Side chains at the interface of a minibinder and the CysJI activator

An arginine on a loop of the CysJI operon transcriptional activator from Bacillaceae puts a positive charge beside a surface rich in methionine and phenylalanine. This protein is our target, and a helical minibinder of 70 residues lies against it, mainly through helix 3. All the complexes are computed, so every contact and binding outcome is a prediction rather than a measurement.

Target sequence: MDMEALKTYITAIDEKSFTKASEVLNLSQPTVSAHIKNLERFFQTTLIDRSPKHFQVTPTGEFVYRRARQVLGLLEKAHQEVKQYHEEVGGSIYIGASYTVGEYIIPSLLKKFDEKYPAIDLQVRIANSERINREVQQHELDLGLVEGKVTEQGLRSFPFMEDEMVIIVPREHPLRHGDGITFDRLQDHTWITREGGSGTRAMLDSMLVSSNIRPRKMITIGSNHGVVQGVKEGLGISFISKTVVEHTDAEDLIMQLPYIRATARYFSIVTPINEEEITENVRVFIEHVRGLYKLSQNH

Starting binder: SAEEYADEFQRRFEAGDDDGVERLIESIDDPQDLFALHRDMFFGAWDSPDEDVARRIQGFQRSIVAKRRQ

In silico complex, binder last:
Amino acid sequence: MDMEALKTYITAIDEKSFTKASEVLNLSQPTVSAHIKNLERFFQTTLIDRSPKHFQVTPTGEFVYRRARQVLGLLEKAHQEVKQYHEEVGGSIYIGASYTVGEYIIPSLLKKFDEKYPAIDLQVRIANSERINREVQQHELDLGLVEGKVTEQGLRSFPFMEDEMVIIVPREHPLRHGDGITFDRLQDHTWITREGGSGTRAMLDSMLVSSNIRPRKMITIGSNHGVVQGVKEGLGISFISKTVVEHTDAEDLIMQLPYIRATARYFSIVTPINEEEITENVRVFIEHVRGLYKLSQNH
Amino acid sequence: SAEEYADEFQRRFEAGDDDGVERLIESIDDPQDLFALHRDMFFGAWDSPDEDVARRIQGFQRSIVAKRRQ
Repeated sequence: MDMEALKTYITAIDEKSFTKASEVLNLSQPTVSAHIKNLERFFQTTLIDRSPKHFQVTPTGEFVYRRARQVLGLLEKAHQEVKQYHEEVGGSIYIGASYTVGEYIIPSLLKKFDEKYPAIDLQVRIANSERINREVQQHELDLGLVEGKVTEQGLRSFPFMEDEMVIIVPREHPLRHGDGITFDRLQDHTWITREGGSGTRAMLDSMLVSSNIRPRKMITIGSNHGVVQGVKEGLGISFISKTVVEHTDAEDLIMQLPYIRATARYFSIVTPINEEEITENVRVFIEHVRGLYKLSQNH
Repeated sequence: SAEEYADEFQRRFEAGDDDGVERLIESIDDPQDLFALHRDMFFGAWDSPDEDVARRIQGFQRSIVAKRRQ
């Protein structure tokens, strides 16, 4: 078993084709097949089902795929560390961001960083928080910028920015008439929310359970803008970041709520727990983010 | 007021005075103030790094919900 076999394996799965993998890797298709066969011999299991009608990764194949990506990710990080030892701060940073952070916070943050470090190549992937955390864990991303705490093994998080959560309602909605918000007034409404794996969805679900609030209906829309537009159209109410509301011209939809001392959930930086897995250019970026938002000074 | 209840909750909670927190909850008649206190507790539990702290707060949240039914 060697690194070339692992690269072949990952590529074959990503392309869902031995033929495409051979083209990408500039290898013969017999060589691609031999690499896969060697891995199956090493692990003593079938990793890819190669029936004439299907290209299917087996359950054990999924285990090996995840670990193979982590191994190659670590080797790439070592290569970057050697390169940086011989050069000034440079190279590439692969940043994951949740939709809220990626769409509304990242552009301004990166502009300020790029002015200081124009030689660093910045690559941003936007996805929900669960996927970003998983990709940092698998070394596909160098760090994540997401909502809330991480639960994945091998990761840690540091808060960098406060995020206020608000309830938004349609302009013509019963909740706007009468005095104040109570548990009883929040019962039996249609709620519009993000998909599973979104940090915003996780927080809404937890709030509804802890408050014993029973929705009439839950509608899932896979984007922040779609959630806000649904509320604008009168489809339902939502619990969402104030940052999103401000950037979607929807501040008039905010339902005023009583004083709240603890408004803070946080956007957080997510990294591997082992600091030796963090390259110098990534460390410089983390320090830039922490310095920009001042929250890190209290740790 | 809602602010005063939140401040009193925090003081009693940090002192370990769980019975005092339950008495505070029982003393709040205004449904809007109960909602505000519950919401303050929710964000406190959400941000807590300590599962034991979060579990204690969730217990008081249940007390608020139970009082609402009275």

Residue numbers above 70 belong to the target, and lower ones to the binder unless marked otherwise. Each variant is built on the running best, initially the starting binder, and its swaps carry forward only if it improves on that design.

Per the model, p.Trp46Phe probably lowers affinity for the target. Trp46, on helix 3, rests against Ala202, Met203 and Ser206 of a target helix. The variant has no reliable placement, but a smaller ring plausibly covers less of this patch.

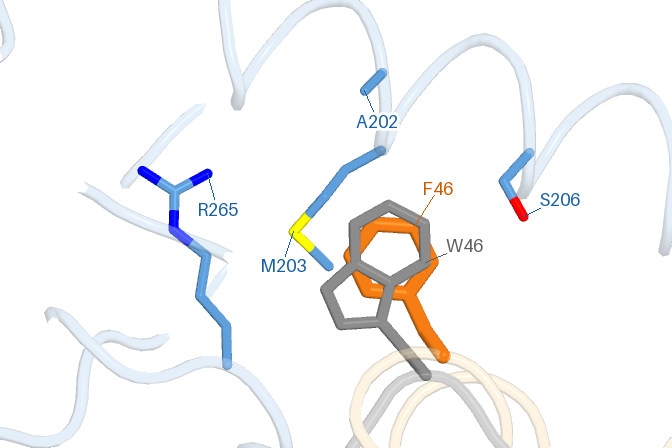
The p.Trp46Phe swap, with the old side chain gray, the new one orange, and target Ala202, Met203, Ser206 and Arg265 blue. Each close-up shows one of several predicted models, with close polar atoms joined by dashes; the text goes by what most predictions agree on, which may be fewer bonds.

Against the target, the p.His38Gln variant is predicted to perform far worse than the running best. His38, also on helix 3, touches Phe183, Ser210 and Ser211 and hydrogen bonds to the Ser210 backbone. The new arrangement is uncertain. Glutamine can still form hydrogen bonds, so the missing ring may be the greater loss.

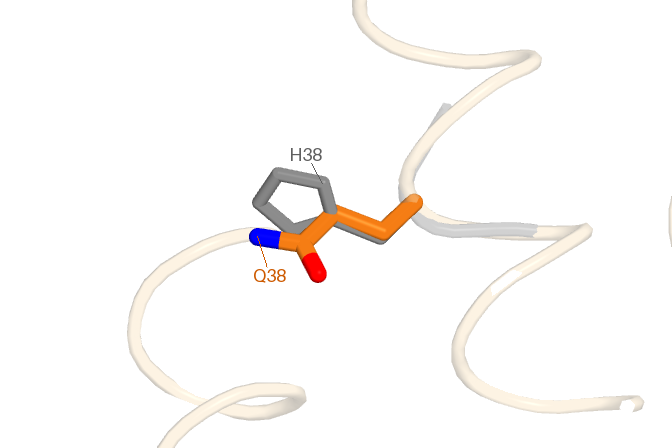
The p.His38Gln swap, with the old binder overlaid on the new pose and no target residue near enough to draw.

Swap in p.Asp40Ala and the design ends up a much weaker binder in the prediction. From helix 3, Asp40 forms a salt bridge with Arg261 and a hydrogen bond to the Ala262 backbone. A methyl group can supply neither, which may be why no dependable complex emerges.

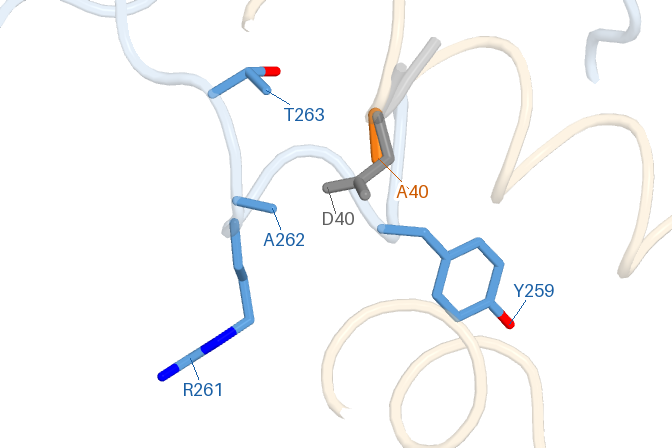
The p.Asp40Ala swap beside target Tyr259, Arg261, Ala262 and Thr263.

As for p.Gln32Asp, p.Ser48Glu and p.Gln61Asp together, the variant is expected to bind far more loosely. Gln32 on helix 3 meets Gly180, the backbone of loop residue Ser48 hydrogen bonds to Lys149, and Gln61 on helix 4 grazes Ser210. Three new carboxylates may be costly to strip of water, but the geometry is unresolved and no single swap can be blamed.

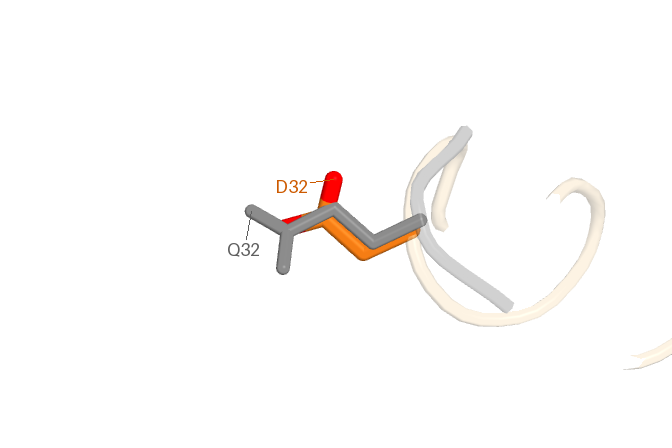
The p.Gln32Asp swap in an overlay of the binders, with no target residue in range.

According to the model, p.Asp40Tyr probably boosts affinity greatly. The aspartate's salt bridge and hydrogen bond give way to a ring lying against Ile260, Arg261 and Ala262, while Glu3 on helix 1 gains a salt bridge to Arg261 and a hydrogen bond to its backbone. Set beside alanine, this suggests that position 40 can give up its charge if broad packing replaces it. Tyr40 carries forward.

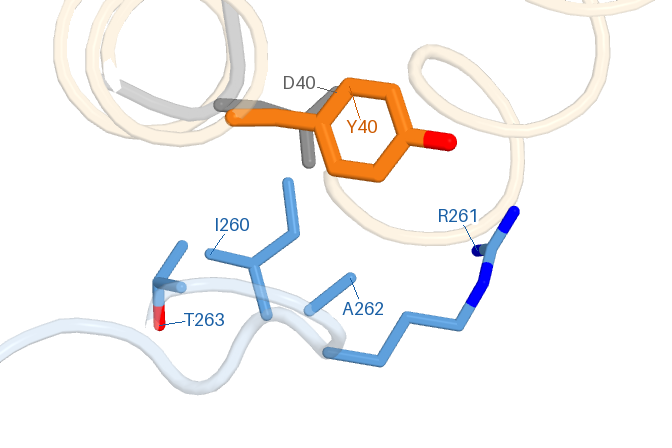
The p.Asp40Tyr swap with target Ile260, Arg261, Ala262 and Thr263.

The variant combining p.Tyr40Phe, p.Phe42Arg and p.Arg68Glu is computed to perform far worse than the running best. It removes the Tyr40 hydroxyl, puts a charge where Phe42 on helix 3 meets Met203, Ser206 and Met207, and reverses the helix 4 charge that pairs with Asp184. Arginine among methionines seems a poor match, though the swaps are not separated and the new contacts are unknown.

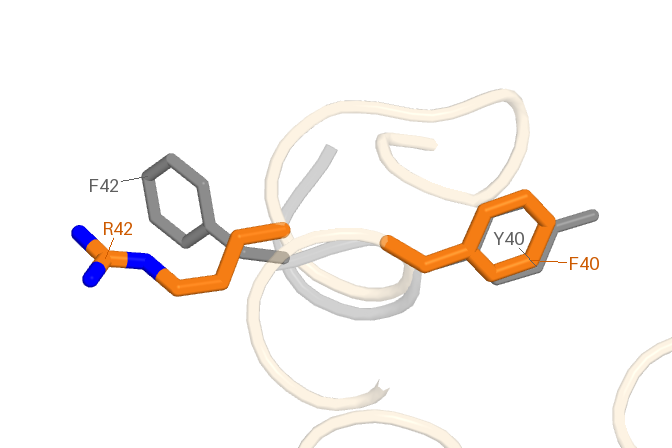
The p.Phe42Arg and p.Tyr40Phe swaps in overlay, with no target residue close enough to show.

Swap in p.Phe43Met and the modeled binding ends up weaker. Phe43 on helix 3 reaches Met165, Met203, Thr263 and Ala264, whereas methionine keeps only Met203 and Ala264. Glu3 also loses its hold on Arg261. A flexible chain apparently fills this space less well than a ring.

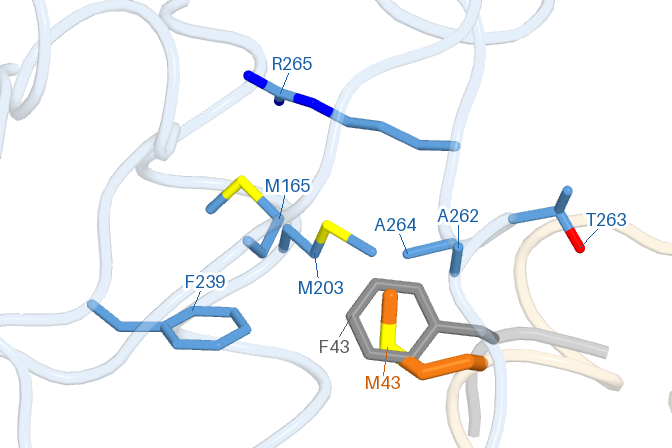
The p.Phe43Met swap among target residues including Met165, Met203, Phe239, Thr263 and Ala264.

With p.Gln32Asp, p.Phe42Leu and p.Trp46Tyr, the binder is predicted to hold the target far more loosely. Gln32, next to Gly180 and Pro258, becomes charged, and both side chains sharing Met203 and Ser206 shrink. Thinner coverage of that target helix is one possible cause, with no trustworthy structure to confirm it.

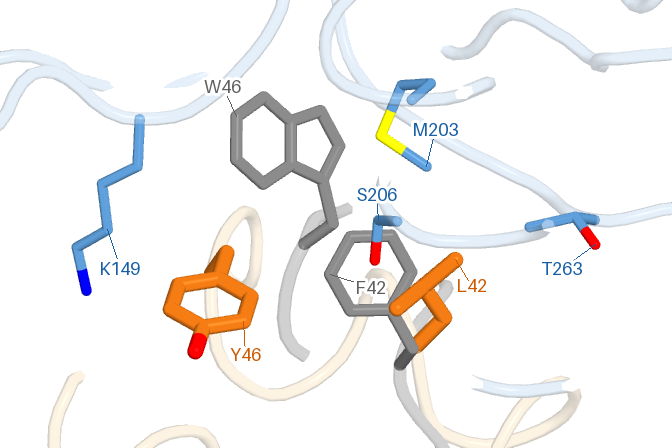
The p.Trp46Tyr and p.Phe42Leu swaps in overlay, with target Lys149, Met203, Ser206 and Thr263.

Per the model, p.Arg39His, p.Phe42Tyr and p.Phe43Ser together probably lower affinity sharply. Arg39 on helix 3 contacts Leu257 and Thr263 and hydrogen bonds to the Pro258 backbone. Histidine has less reach, and the other swaps bring hydroxyls to positions facing methionines, one at the cost of a ring. Any of these could contribute, as the variant's placement is unclear.

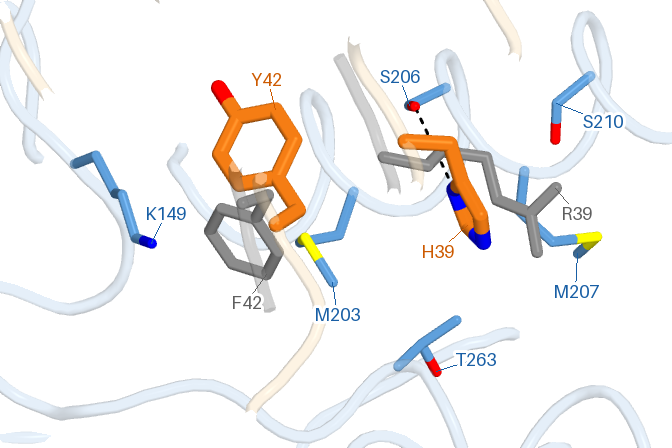
The p.Arg39His and p.Phe42Tyr swaps in overlay, near target residues including Met203, Ser206, Met207 and Thr263.

Against the target, the p.Ala6Ser variant is expected to perform far worse than the running best. Ala6 on helix 1 sits against Ile260, while serine only brushes Tyr259. Phe43 picks up Ile260, but Glu3 lets go of Arg261. The hydroxyl may unsettle a close nonpolar fit that positions helix 1.

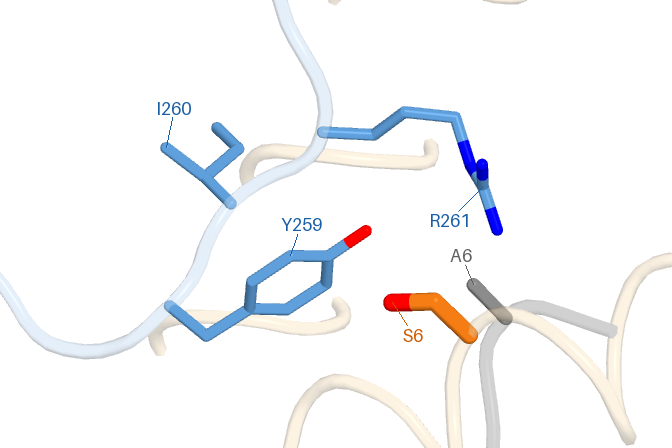
The p.Ala6Ser swap beside target Tyr259, Ile260 and Arg261.

Swap in p.Phe35Thr and the predicted binding ends up much weaker. Phe35 on helix 3 nestles among Ile181, Thr182, Phe183 and Leu186. Threonine is probably too short and polar for this largely hydrophobic patch, and the variant finds no convincing fit.

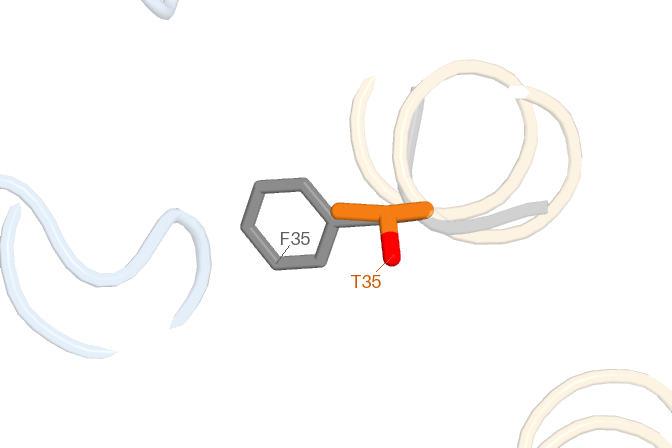
The p.Phe35Thr swap in overlay, with no target residue within drawing distance.

As for p.Leu37Arg, the computed binding is far looser. Leu37 on helix 3 only skims Ile260, and the variant cannot be placed reliably, so the contacts do not explain a loss this large.

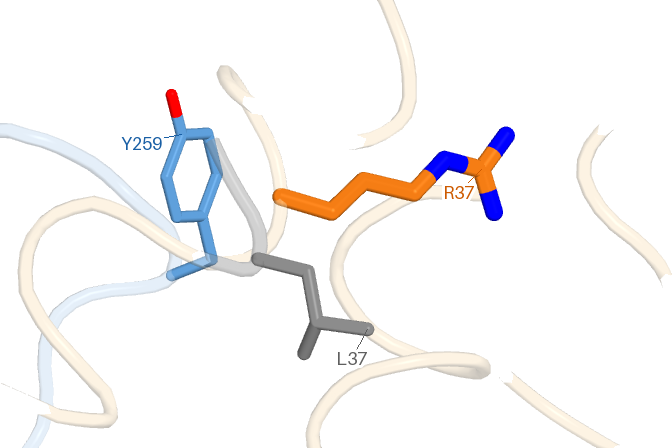
The p.Leu37Arg swap in overlay, with target Tyr259.

By the model's estimate, p.Phe35Leu, p.His38Phe and p.Arg39Phe together probably boost affinity. Leu35 keeps the old patch and adds Pro258. Phe38 retains the histidine's neighbors without its hydrogen bond, and Phe39 leaves the target loop for Met207. Elsewhere Phe43 gains Phe239, while Glu3 and Tyr40 lose some contact with Arg261. Added hydrophobic packing may outweigh the lost bonds, but the credit belongs to the set. All three carry forward.

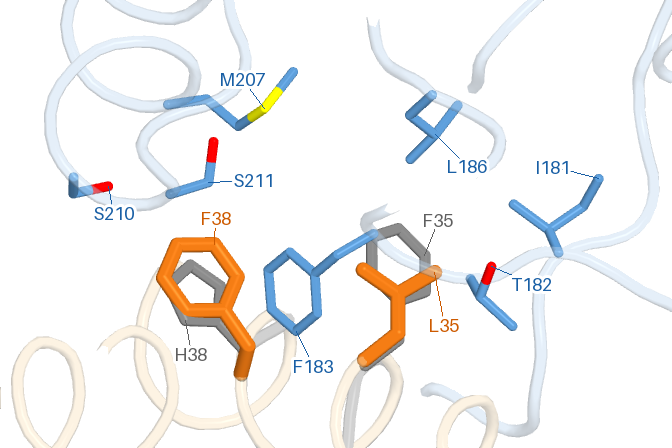
The p.Phe35Leu and p.His38Phe swaps with target residues including Ile181, Phe183, Leu186, Ser210 and Ser211.

The p.Phe39Arg variant is predicted to perform far worse than the running best. It removes the ring that touches Met207, and its own contacts are uncertain. Arginine was tolerated here alongside Phe35 and His38, so its effect seems to depend on its neighbors.

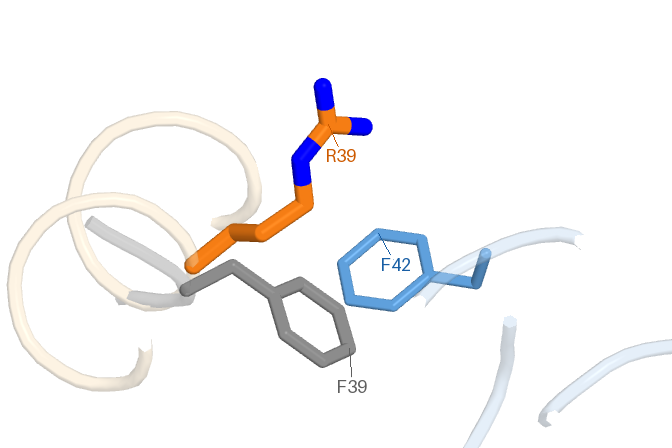
The p.Phe39Arg swap in overlay, with the target's own Phe42.

Swap in p.Asp47Asn and the design ends up a stronger binder in the model. At the end of helix 3, asparagine keeps the aspartate's contact with Tyr266 and adds hydrogen bonds to the backbones of Thr263 and Ala264. An amide can donate hydrogen bonds where a carboxylate cannot, which likely explains the gain, even though Asp7 loses its salt bridge to Arg261 and Phe43 loses Met165 and Thr263. Asn47 is kept.

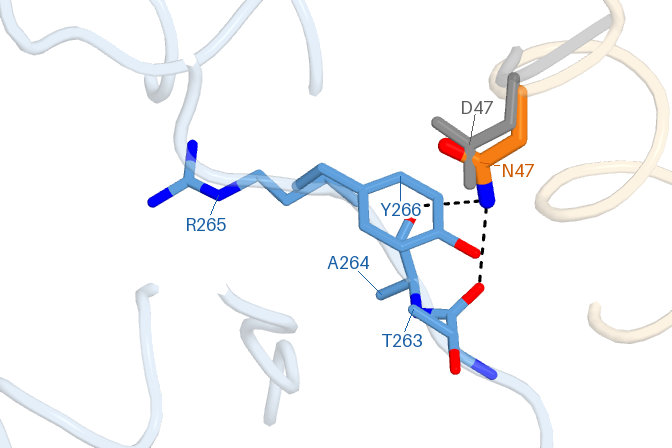
The p.Asp47Asn swap beside target Thr263, Ala264, Arg265 and Tyr266.

With p.Phe38His, the binder is expected to hold the target about as tightly as the running best. Both rings contact Phe183, Ser210 and Ser211, and histidine adds a hydrogen bond to Ser211. Asp7 and Phe43 regain their lost contacts, while Asn47 loses its bond to Thr263. Either ring appears to serve, and Phe38 stays.

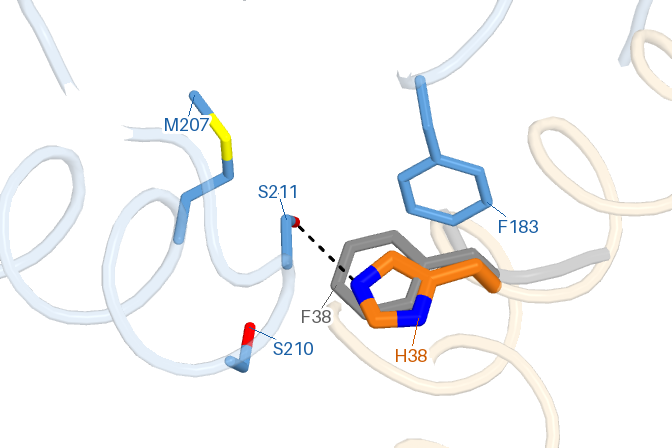
The p.Phe38His swap with target Phe183, Met207, Ser210 and Ser211.

Per the model, p.Leu35Phe, p.Phe39Arg and p.Arg68Ala together probably boost affinity. Phe35 covers the same patch as leucine, and Arg39 trades Met207 for Leu257, Ile260 and a hydrogen bond to the Pro258 backbone. Ala68 still touches Phe183 but gives up the Asp184 salt bridge. Glu3 and Asp7 gain bonds to Arg261, while Gln32 and Asn47 lose bonds to the backbones of Asp179 and Thr263, respectively. Arg39 may need the larger Phe35 one turn away, though no swap is isolated here. All three are kept.

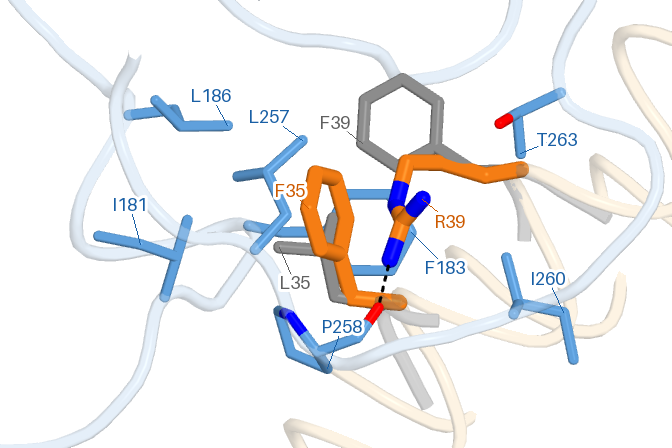
The p.Leu35Phe and p.Phe39Arg swaps with target residues including Ile181, Phe183, Leu186, Leu257, Pro258 and Ile260.

That variant is the best overall, and it is predicted to bind far better than the start. Its net changes are p.His38Phe, p.Asp40Tyr, p.Asp47Asn and p.Arg68Ala.

Final binder: SAEEYADEFQRRFEAGDDDGVERLIESIDDPQDLFALFRYMFFGAWNSPDEDVARRIQGFQRSIVAKARQ

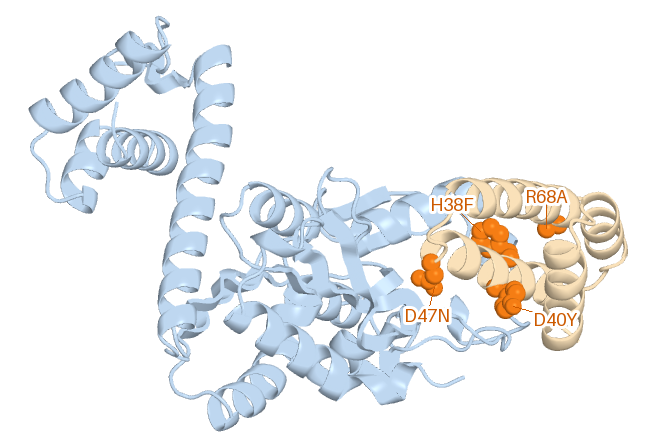
The final complex, with the target pale blue, the binder pale orange and side chains that differ from the start as orange spheres.

For this target, the predictions favor an aromatic face on binder helix 3: Phe35 by Phe183 and Leu186, phenylalanine or histidine at 38 by Ser210, and Phe42, Phe43 and Trp46 around Met203. Positions 35 and 39 are best chosen together, as Phe35 with Arg39 or Leu35 with Phe39. Along the target's loop and adjoining strand, they favor tyrosine at 40 for packing and asparagine at 47 for bonding to backbone, with acidic Glu3 and Asp7 meeting Arg261. Alanine suffices at 68 in the final design.

The predictions argue against smaller side chains at 43 or 46, threonine at 35, glutamine at 38, alanine at 40, serine at 6 and arginine at 37. They also caution against replacing Phe42 or adding acids at 32, 48, 61 and 68, although that evidence comes only from combined swaps.